The target is the SecDF P1 head subdomain domain-containing protein from Zooshikella, possibly only one domain of a longer chain. SecDF proteins help bacteria move other proteins across the inner membrane. The binder is a minibinder of 64 residues. All structures here are computed models, and the direction of every binding change is likewise a computed prediction that no measurement has confirmed.

Target sequence: MQKFGLLFVGVLCYQSLVAQADIAFRVNGEDLVASNDDVLFAELNKDSFNSPVIDIELSDEFGKKLARFTGRYIGQRMSISIDGTLVSAGTKIREKIGHKLSVTGLSEQEASRILQSLLLASES
Starting binder sequence: MSERERMALYKSIVEKVYEDRGGQGSVFPSANYPPRKIIELGEKIDDPEELYRAFKEFLFGDEQ

Predicted complex (target, then binder):
Amino acid sequence: MQKFGLLFVGVLCYQSLVAQADIAFRVNGEDLVASNDDVLFAELNKDSFNSPVIDIELSDEFGKKLARFTGRYIGQRMSISIDGTLVSAGTKIREKIGHKLSVTGLSEQEASRILQSLLLASES
Amino acid sequence: MSERERMALYKSIVEKVYEDRGGQGSVFPSANYPPRKIIELGEKIDDPEELYRAFKEFLFGDEQ
Repeated sequence: MQKFGLLFVGVLCYQSLVAQADIAFRVNGEDLVASNDDVLFAELNKDSFNSPVIDIELSDEFGKKLARFTGRYIGQRMSISIDGTLVSAGTKIREKIGHKLSVTGLSEQEASRILQSLLLASES
Repeated sequence: MSERERMALYKSIVEKVYEDRGGQGSVFPSANYPPRKIIELGEKIDDPEELYRAFKEFLFGDEQ
């Protein structure tokens, strides 16, 4: 009675909660994916216009990959998806992006929802 | 126009640019790089329609 029911439900729920918290960077059909282990820190902040931003810090190792990736594609558009949700459909890469980046232009409600997805993944 | 009013104007135009793109965001190396650049562009341009186009090009690179 006490041995299997709660365990199976807990495992399924746990896996569902954390399965999709990757950050996918896409340029010209090429994907570079940061797993939840690559995301060290995510925070909802305000910029100097008092507009919401999500500040993300990645591992040094992934940051080097992202800098090489974005440096290769200067002048082209990069899309970003978080937890399977498209956050940016295409922003021109003007300079290399490394281990620190900021997502701007989202509503406060949308930025909060996306941050929640990132933080749930980091708890696993 | 006061500095506060000018900053509010720039912010409203930036918000319109993002709204016209379907509420999608943009990505930068730091949180305050976009506001600094927006202020710089705004000091060079008086026409609101030209401001919109300049902000759109900076935020998304849509001139392509």

The site on the target is mostly strand, with loops at its edges. F49 offers an exposed aromatic ring; T91, S102 and T104 form a polar but uncharged stretch; R77, K92 and R94 supply positive charge. In the starting model, the binder's short strand, residues 26 to 28, runs beside the target's S102 and T104. Binder helices 1 and 2 meet F49, and helix 3 approaches R77 and R94. Each mutant below is built on the template, meaning the best design so far, and replaces it only if it is predicted to bind better.

The first mutant combines two changes, S26V in the binder's strand and E63D near its C-terminus. S26 lies against the target's T91 and hydrogen-bonds to T104 through both backbone and side chain; E63 has no lasting contact. Together, the changes appear beneficial to binding in the prediction, and both enter the template. V26 keeps the backbone pairing with T104 and now covers T104 as well as T91, while D63 only grazes R77. A likely reason is that valine offers the threonines more nonpolar surface than serine does, though this pair alone cannot separate the two changes.

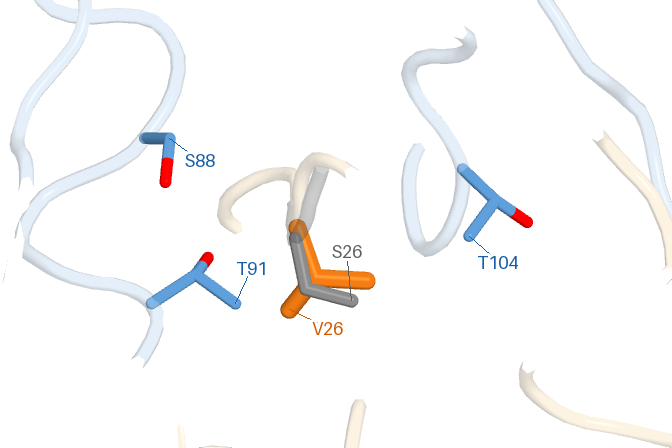
S26V in close-up, with the old side chain gray, the new one orange, and target residues S88, T91 and T104 blue. In every panel, a dashed line is a polar contact in that particular model; the description keeps to bonds found in a majority of the models.

The next mutant carries G25P, in the loop leading into the binder's strand. G25 pairs backbone to backbone with the target's V87, and its backbone also hydrogen-bonds to S88. With the template as reference, the predicted affinity of the binder for the target decreases following G25P. P25 keeps the bond to S88 and gains contact with V87 and L106, but the backbone pairing with V87 is gone. Proline has no backbone N–H to give, which probably contributes.

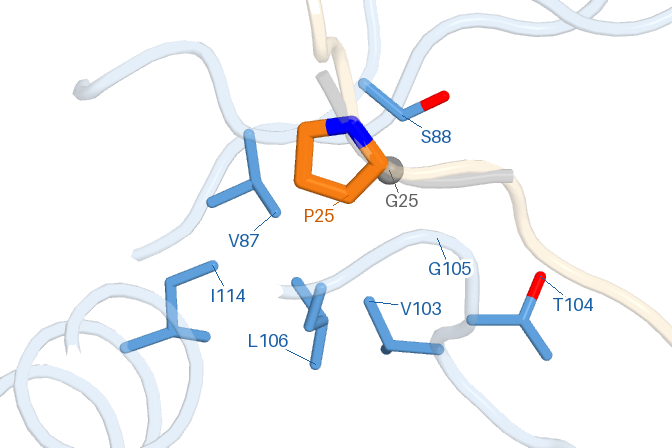
G25P in close-up, beside target residues V87, S88, V103, T104, G105, L106 and I114.

F28S and G61D come next, made together. F28, in the binder's strand, covers the target's T91 and pairs with S102 through its backbone; G61, after helix 3, touches R77 and K92 only lightly. The double change is predicted to weaken binding greatly. The model no longer settles on a trustworthy placement of the binder, so there are no new contacts to interpret, and the loss cannot be assigned to either change.

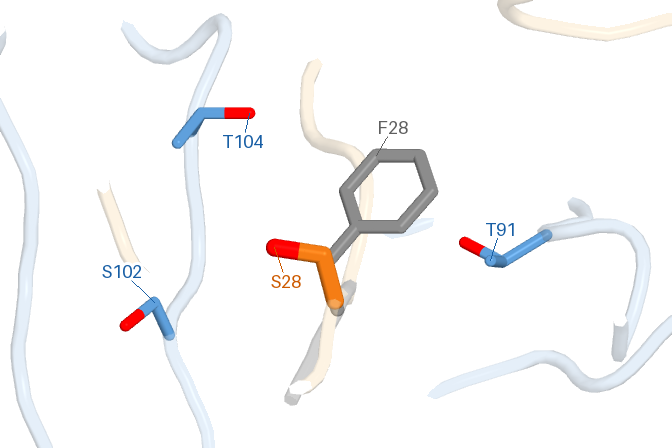
F28S in close-up, with target residues T91, S102 and T104.

N32D follows, in the loop before helix 2. The side chain of N32 hydrogen-bonds to the target's S48, at both its backbone and its side chain. N32D appears inconsequential for binding, as far as the prediction can tell, and the template stands. D32 makes the same two bonds, plausibly because the two side chains are nearly the same size and shape.

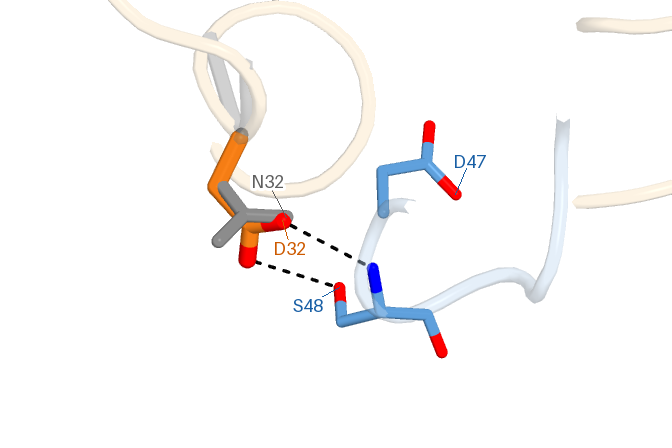
N32D in close-up, with target residues D47 and S48.

P35L alters the start of helix 2, where P35 sits against the target's D47 and F49. Relative to the template, the modelled affinity decreases following this change. L35 still meets F49 but trades D47 for S48. Around it, Y10 leaves F49 while V14 reaches it, and V26 and F28 lose contacts with T104 and T91. The larger, more flexible leucine may disturb a close fit, but the contacts do not prove it.

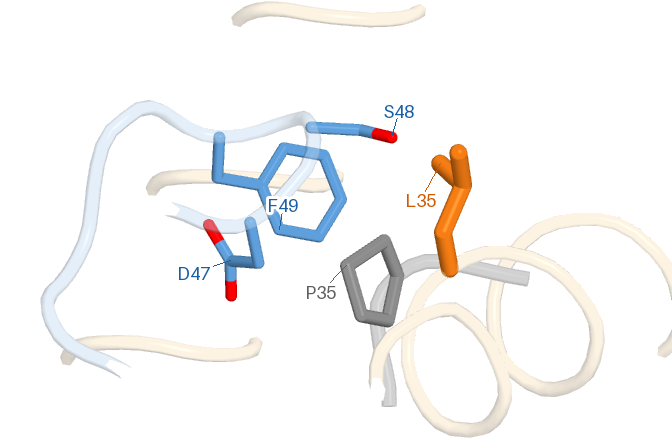
P35L in close-up, with target residues D47, S48 and F49.

The next mutant pairs F28S with F58Y. F28 has the contacts already described; F58, in helix 3, lies against the target's R94 and hydrogen-bonds to it through its backbone. This combination is predicted to weaken binding. Y58 keeps both contacts with R94. S28 keeps the backbone pairing with S102 but no longer covers T91, which makes the lost nonpolar surface at 28 a reasonable suspect, though not an isolated one.

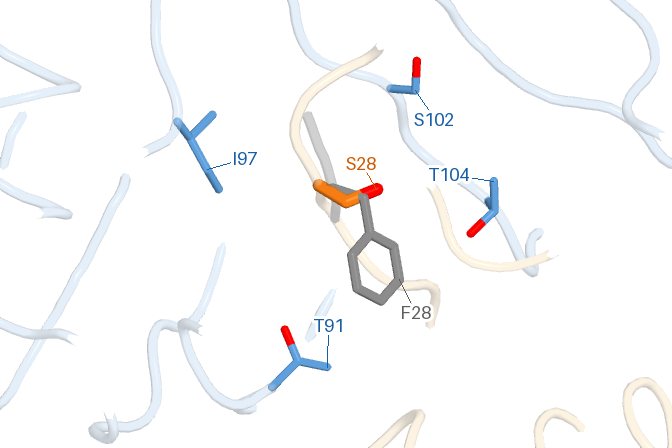
F28S in close-up, with target residues T91, I97, S102 and T104.

K11R and D62K are then tried together. K11, in helix 1, rests on F49 and its side chain hydrogen-bonds to that residue's backbone; D62, near the C-terminus, meets R77 through a backbone hydrogen bond. The pair appears inconsequential for binding by prediction, so neither change is kept. R11 reproduces both contacts of K11, as one long, positively charged side chain replacing another might. K62 holds no lasting contact, which suggests that the one at D62 matters little.

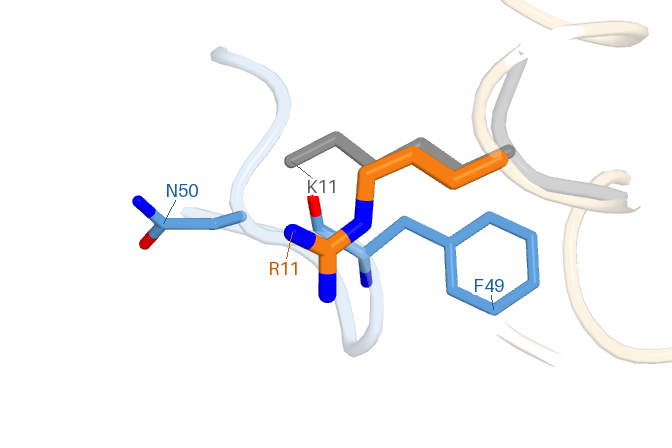
K11R in close-up, with target residues F49 and N50.

F28R and D63Y come as a pair, the first at the strand position facing T91 and S102, the second at a residue that only brushes R77. The predicted affinity for the target decreases sharply against the template. Again the model gives no dependable placement. A long, charged side chain in place of a nonpolar one at 28 could be to blame, but D63Y is not excluded.

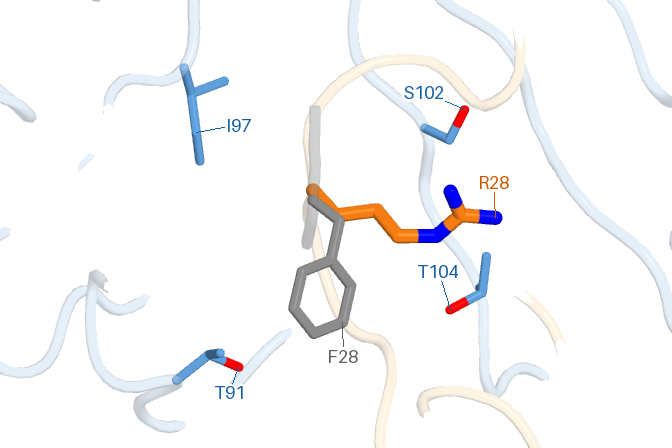
F28R in close-up, with target residues T91, I97, S102 and T104.

Y18K and F60M change helices 1 and 3 at once. Y18 lies against the target's G105, and F60 hydrogen-bonds to R77 through its backbone. Together they are predicted to weaken binding severely. The binder's position in the model becomes unreliable. Both changes remove an aromatic ring, and nothing here shows which loss counts more.

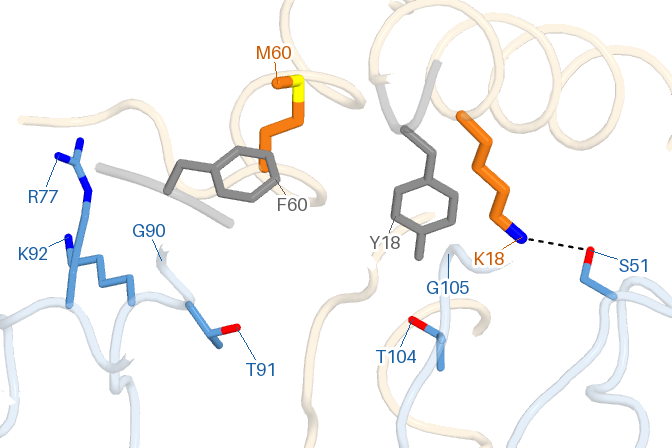
Y18K and F60M in close-up, with target residues S51, R77, G90, T91, K92, T104 and G105.

G25L and F28N alter the loop and the strand together. G25 supplies the backbone bonds to V87 and S88, and F28 the cover over T91 and the pairing with S102. The double change appears detrimental to binding in the prediction. L25 touches V87, S88, V103 and L106 but loses both backbone bonds. N28 keeps its pairing and adds side-chain hydrogen bonds to T104 and to the backbone of S102. New contacts evidently do not compensate here, perhaps because leucine's bulk displaces the loop.

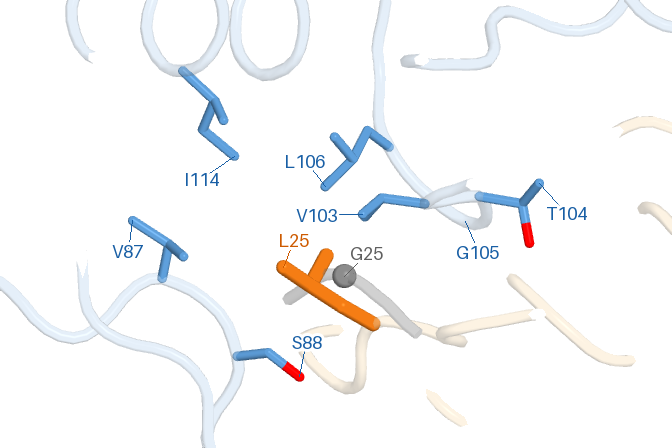
G25L in close-up, beside target residues V87, S88, V103, T104, G105, L106 and I114.

R21L and D63Y form the next mutant. R21, in helix 1, makes marginal contact with the target's G90, as D63 does with R77. Following these changes, the computed affinity decreases relative to the template. L21 finds no lasting partner and Y63 touches R77 as lightly as before. Elsewhere, V26 loses T104 and F28 loses T91, while Y18 gains a hydrogen bond to T104. These mixed shifts do not single out a cause.

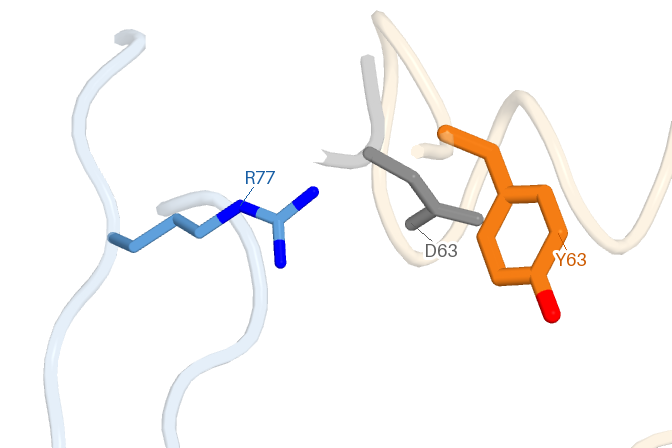
D63Y in close-up, with target residue R77.

V26Q and F60D are made together. V26 covers T91 and T104 and pairs with T104 through its backbone; F60 has its backbone bond to R77. The pair is predicted to weaken binding greatly. No credible placement remains in the model. Both changes put a polar or charged group where a nonpolar one stood, which may be the common fault, but their shares cannot be separated.

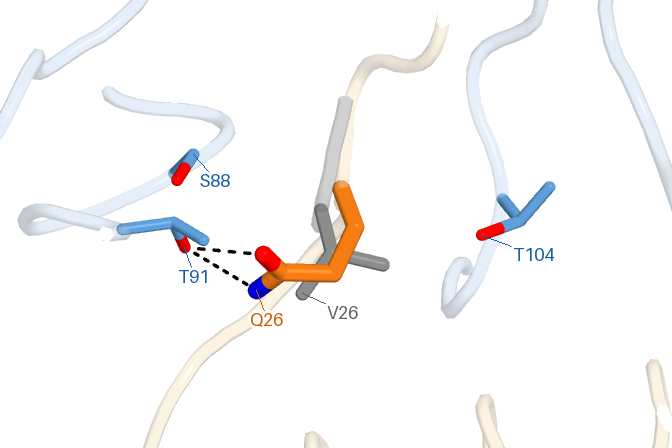
V26Q in close-up, with target residues S88, T91 and T104.

F28V is tried alone. F28 still covers T91 and pairs with S102 through its backbone. F28V appears strongly beneficial to binding, by prediction, and joins S26V and E63D in the template. V28 keeps the pairing and lies against S102 instead of T91. Nearby, V27 loses L101 and P29 loses I97, so added contact does not explain the gain. One plausible reason is that valine, branched next to the backbone, suits an extended strand while remaining nonpolar.

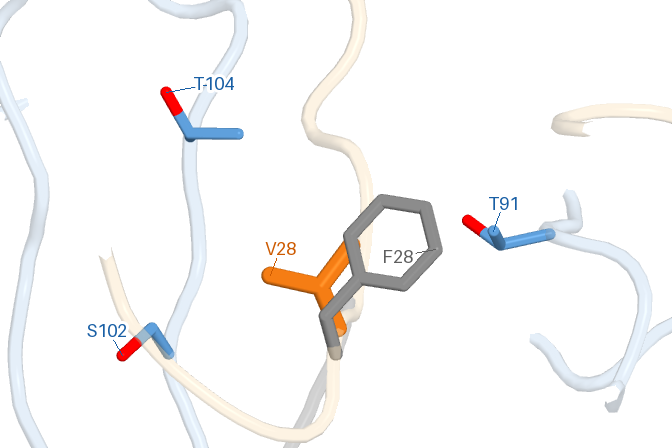
F28V in close-up, with target residues T91, S102 and T104.

V26S returns position 26 to serine in the new template, where V26 covers T91 and T104. The predicted affinity decreases sharply following this single change. S26 keeps T91 and the backbone pairing but no longer covers T104, and hydrogen bonds from K11, Q24 and V27 disappear as well. The smaller, more polar side chain probably gives the threonines too little nonpolar cover. This also suggests that valine at 26 accounts for much of the first mutant's gain.

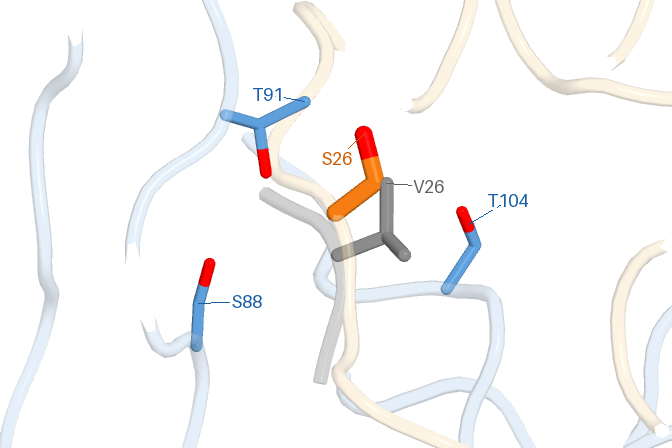
V26S in close-up, with target residues S88, T91 and T104.

A31S and P35L are combined next. A31, in the loop after the strand, hydrogen-bonds to S102 through its backbone; P35 rests on D47 and F49. The two changes are predicted to weaken binding greatly. S31 keeps its bond and adds contact with V53. L35 keeps F49 but loses D47, and Y10 and I38 both leave F49. That thinner nonpolar cover over F49 may explain the drop, without telling the two changes apart.

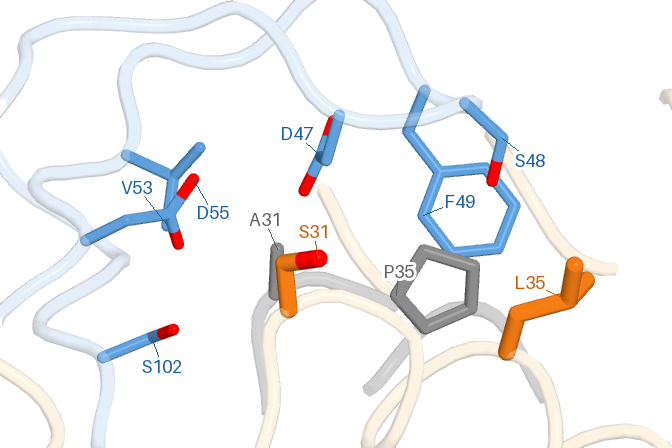
A31S and P35L in close-up, with target residues D47, S48, F49, V53, D55 and S102.

F58L and D62G alter the R94 and R77 end of the interface. F58 lies against R94 and bonds to it through its backbone; D62 barely reaches R77. The pair appears detrimental to binding in the prediction. L58 keeps the backbone bond but no longer covers R94, while G62 shifts its light contact to K92. An aromatic ring can sit favorably against a positive charge, which leucine cannot imitate, so position 58 is the likelier source.

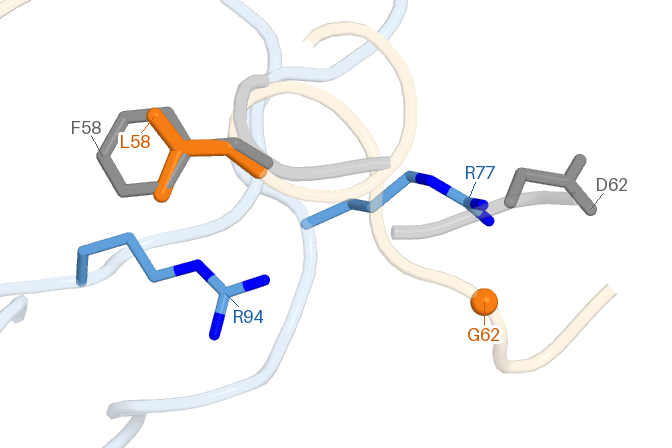
F58L and D62G in close-up, with target residues R77 and R94.

G25S places a small polar side chain in the loop, where G25 makes its backbone bonds to V87 and S88. Relative to the template, the modelled affinity decreases sharply. The side chain of S25 bonds to the backbone of V87 and touches L106, but both original backbone bonds are lost. Even a small side chain seems to disturb this close approach.

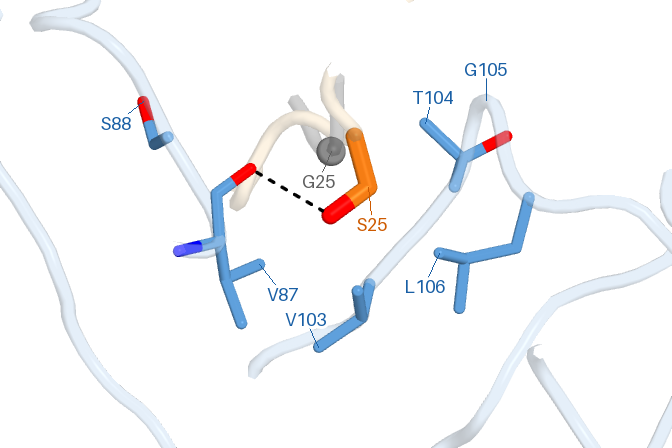
G25S in close-up, beside target residues V87, S88, V103, T104, G105 and L106.

The best design is therefore the starting binder with S26V, E63D and F28V. It is predicted to bind far better than the start, and its modelled interface is a confident one.

Final binder sequence: MSERERMALYKSIVEKVYEDRGGQGVVVPSANYPPRKIIELGEKIDDPEELYRAFKEFLFGDDQ

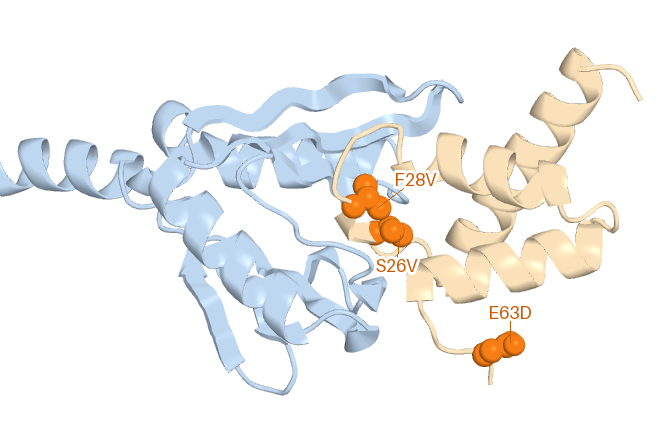
The whole final complex, target pale blue and binder pale orange, with the changed side chains at 26, 28 and 63 as orange spheres.

For this target, the predictions favor a binder strand that pairs with S102 and T104 and carries compact, nonpolar side chains. Valine does best at both 26 and 28. Serine at 26 costs much on its own, and every polar or charged residue tried at 28 accompanies a loss, though always beside a second change. Position 25 favors glycine: proline and serine each do harm alone, leucine does so in company, and all three lose the backbone pairing with V87. Over F49, the binder does well to keep its nonpolar cluster of Y10, V14, P35, I38 and I39, with a long, positively charged residue at 11. Leucine is a poor substitute for P35. At R94, an aromatic residue at 58 looks preferable to leucine, with some doubt because D62 changed too. Y18 and F60 are best left alone until each is tested singly. Position 32 accepts asparagine or aspartate, and the acid at 62 appears dispensable. Above all, new contacts are no guarantee: several mutants gain them and are still predicted to bind worse.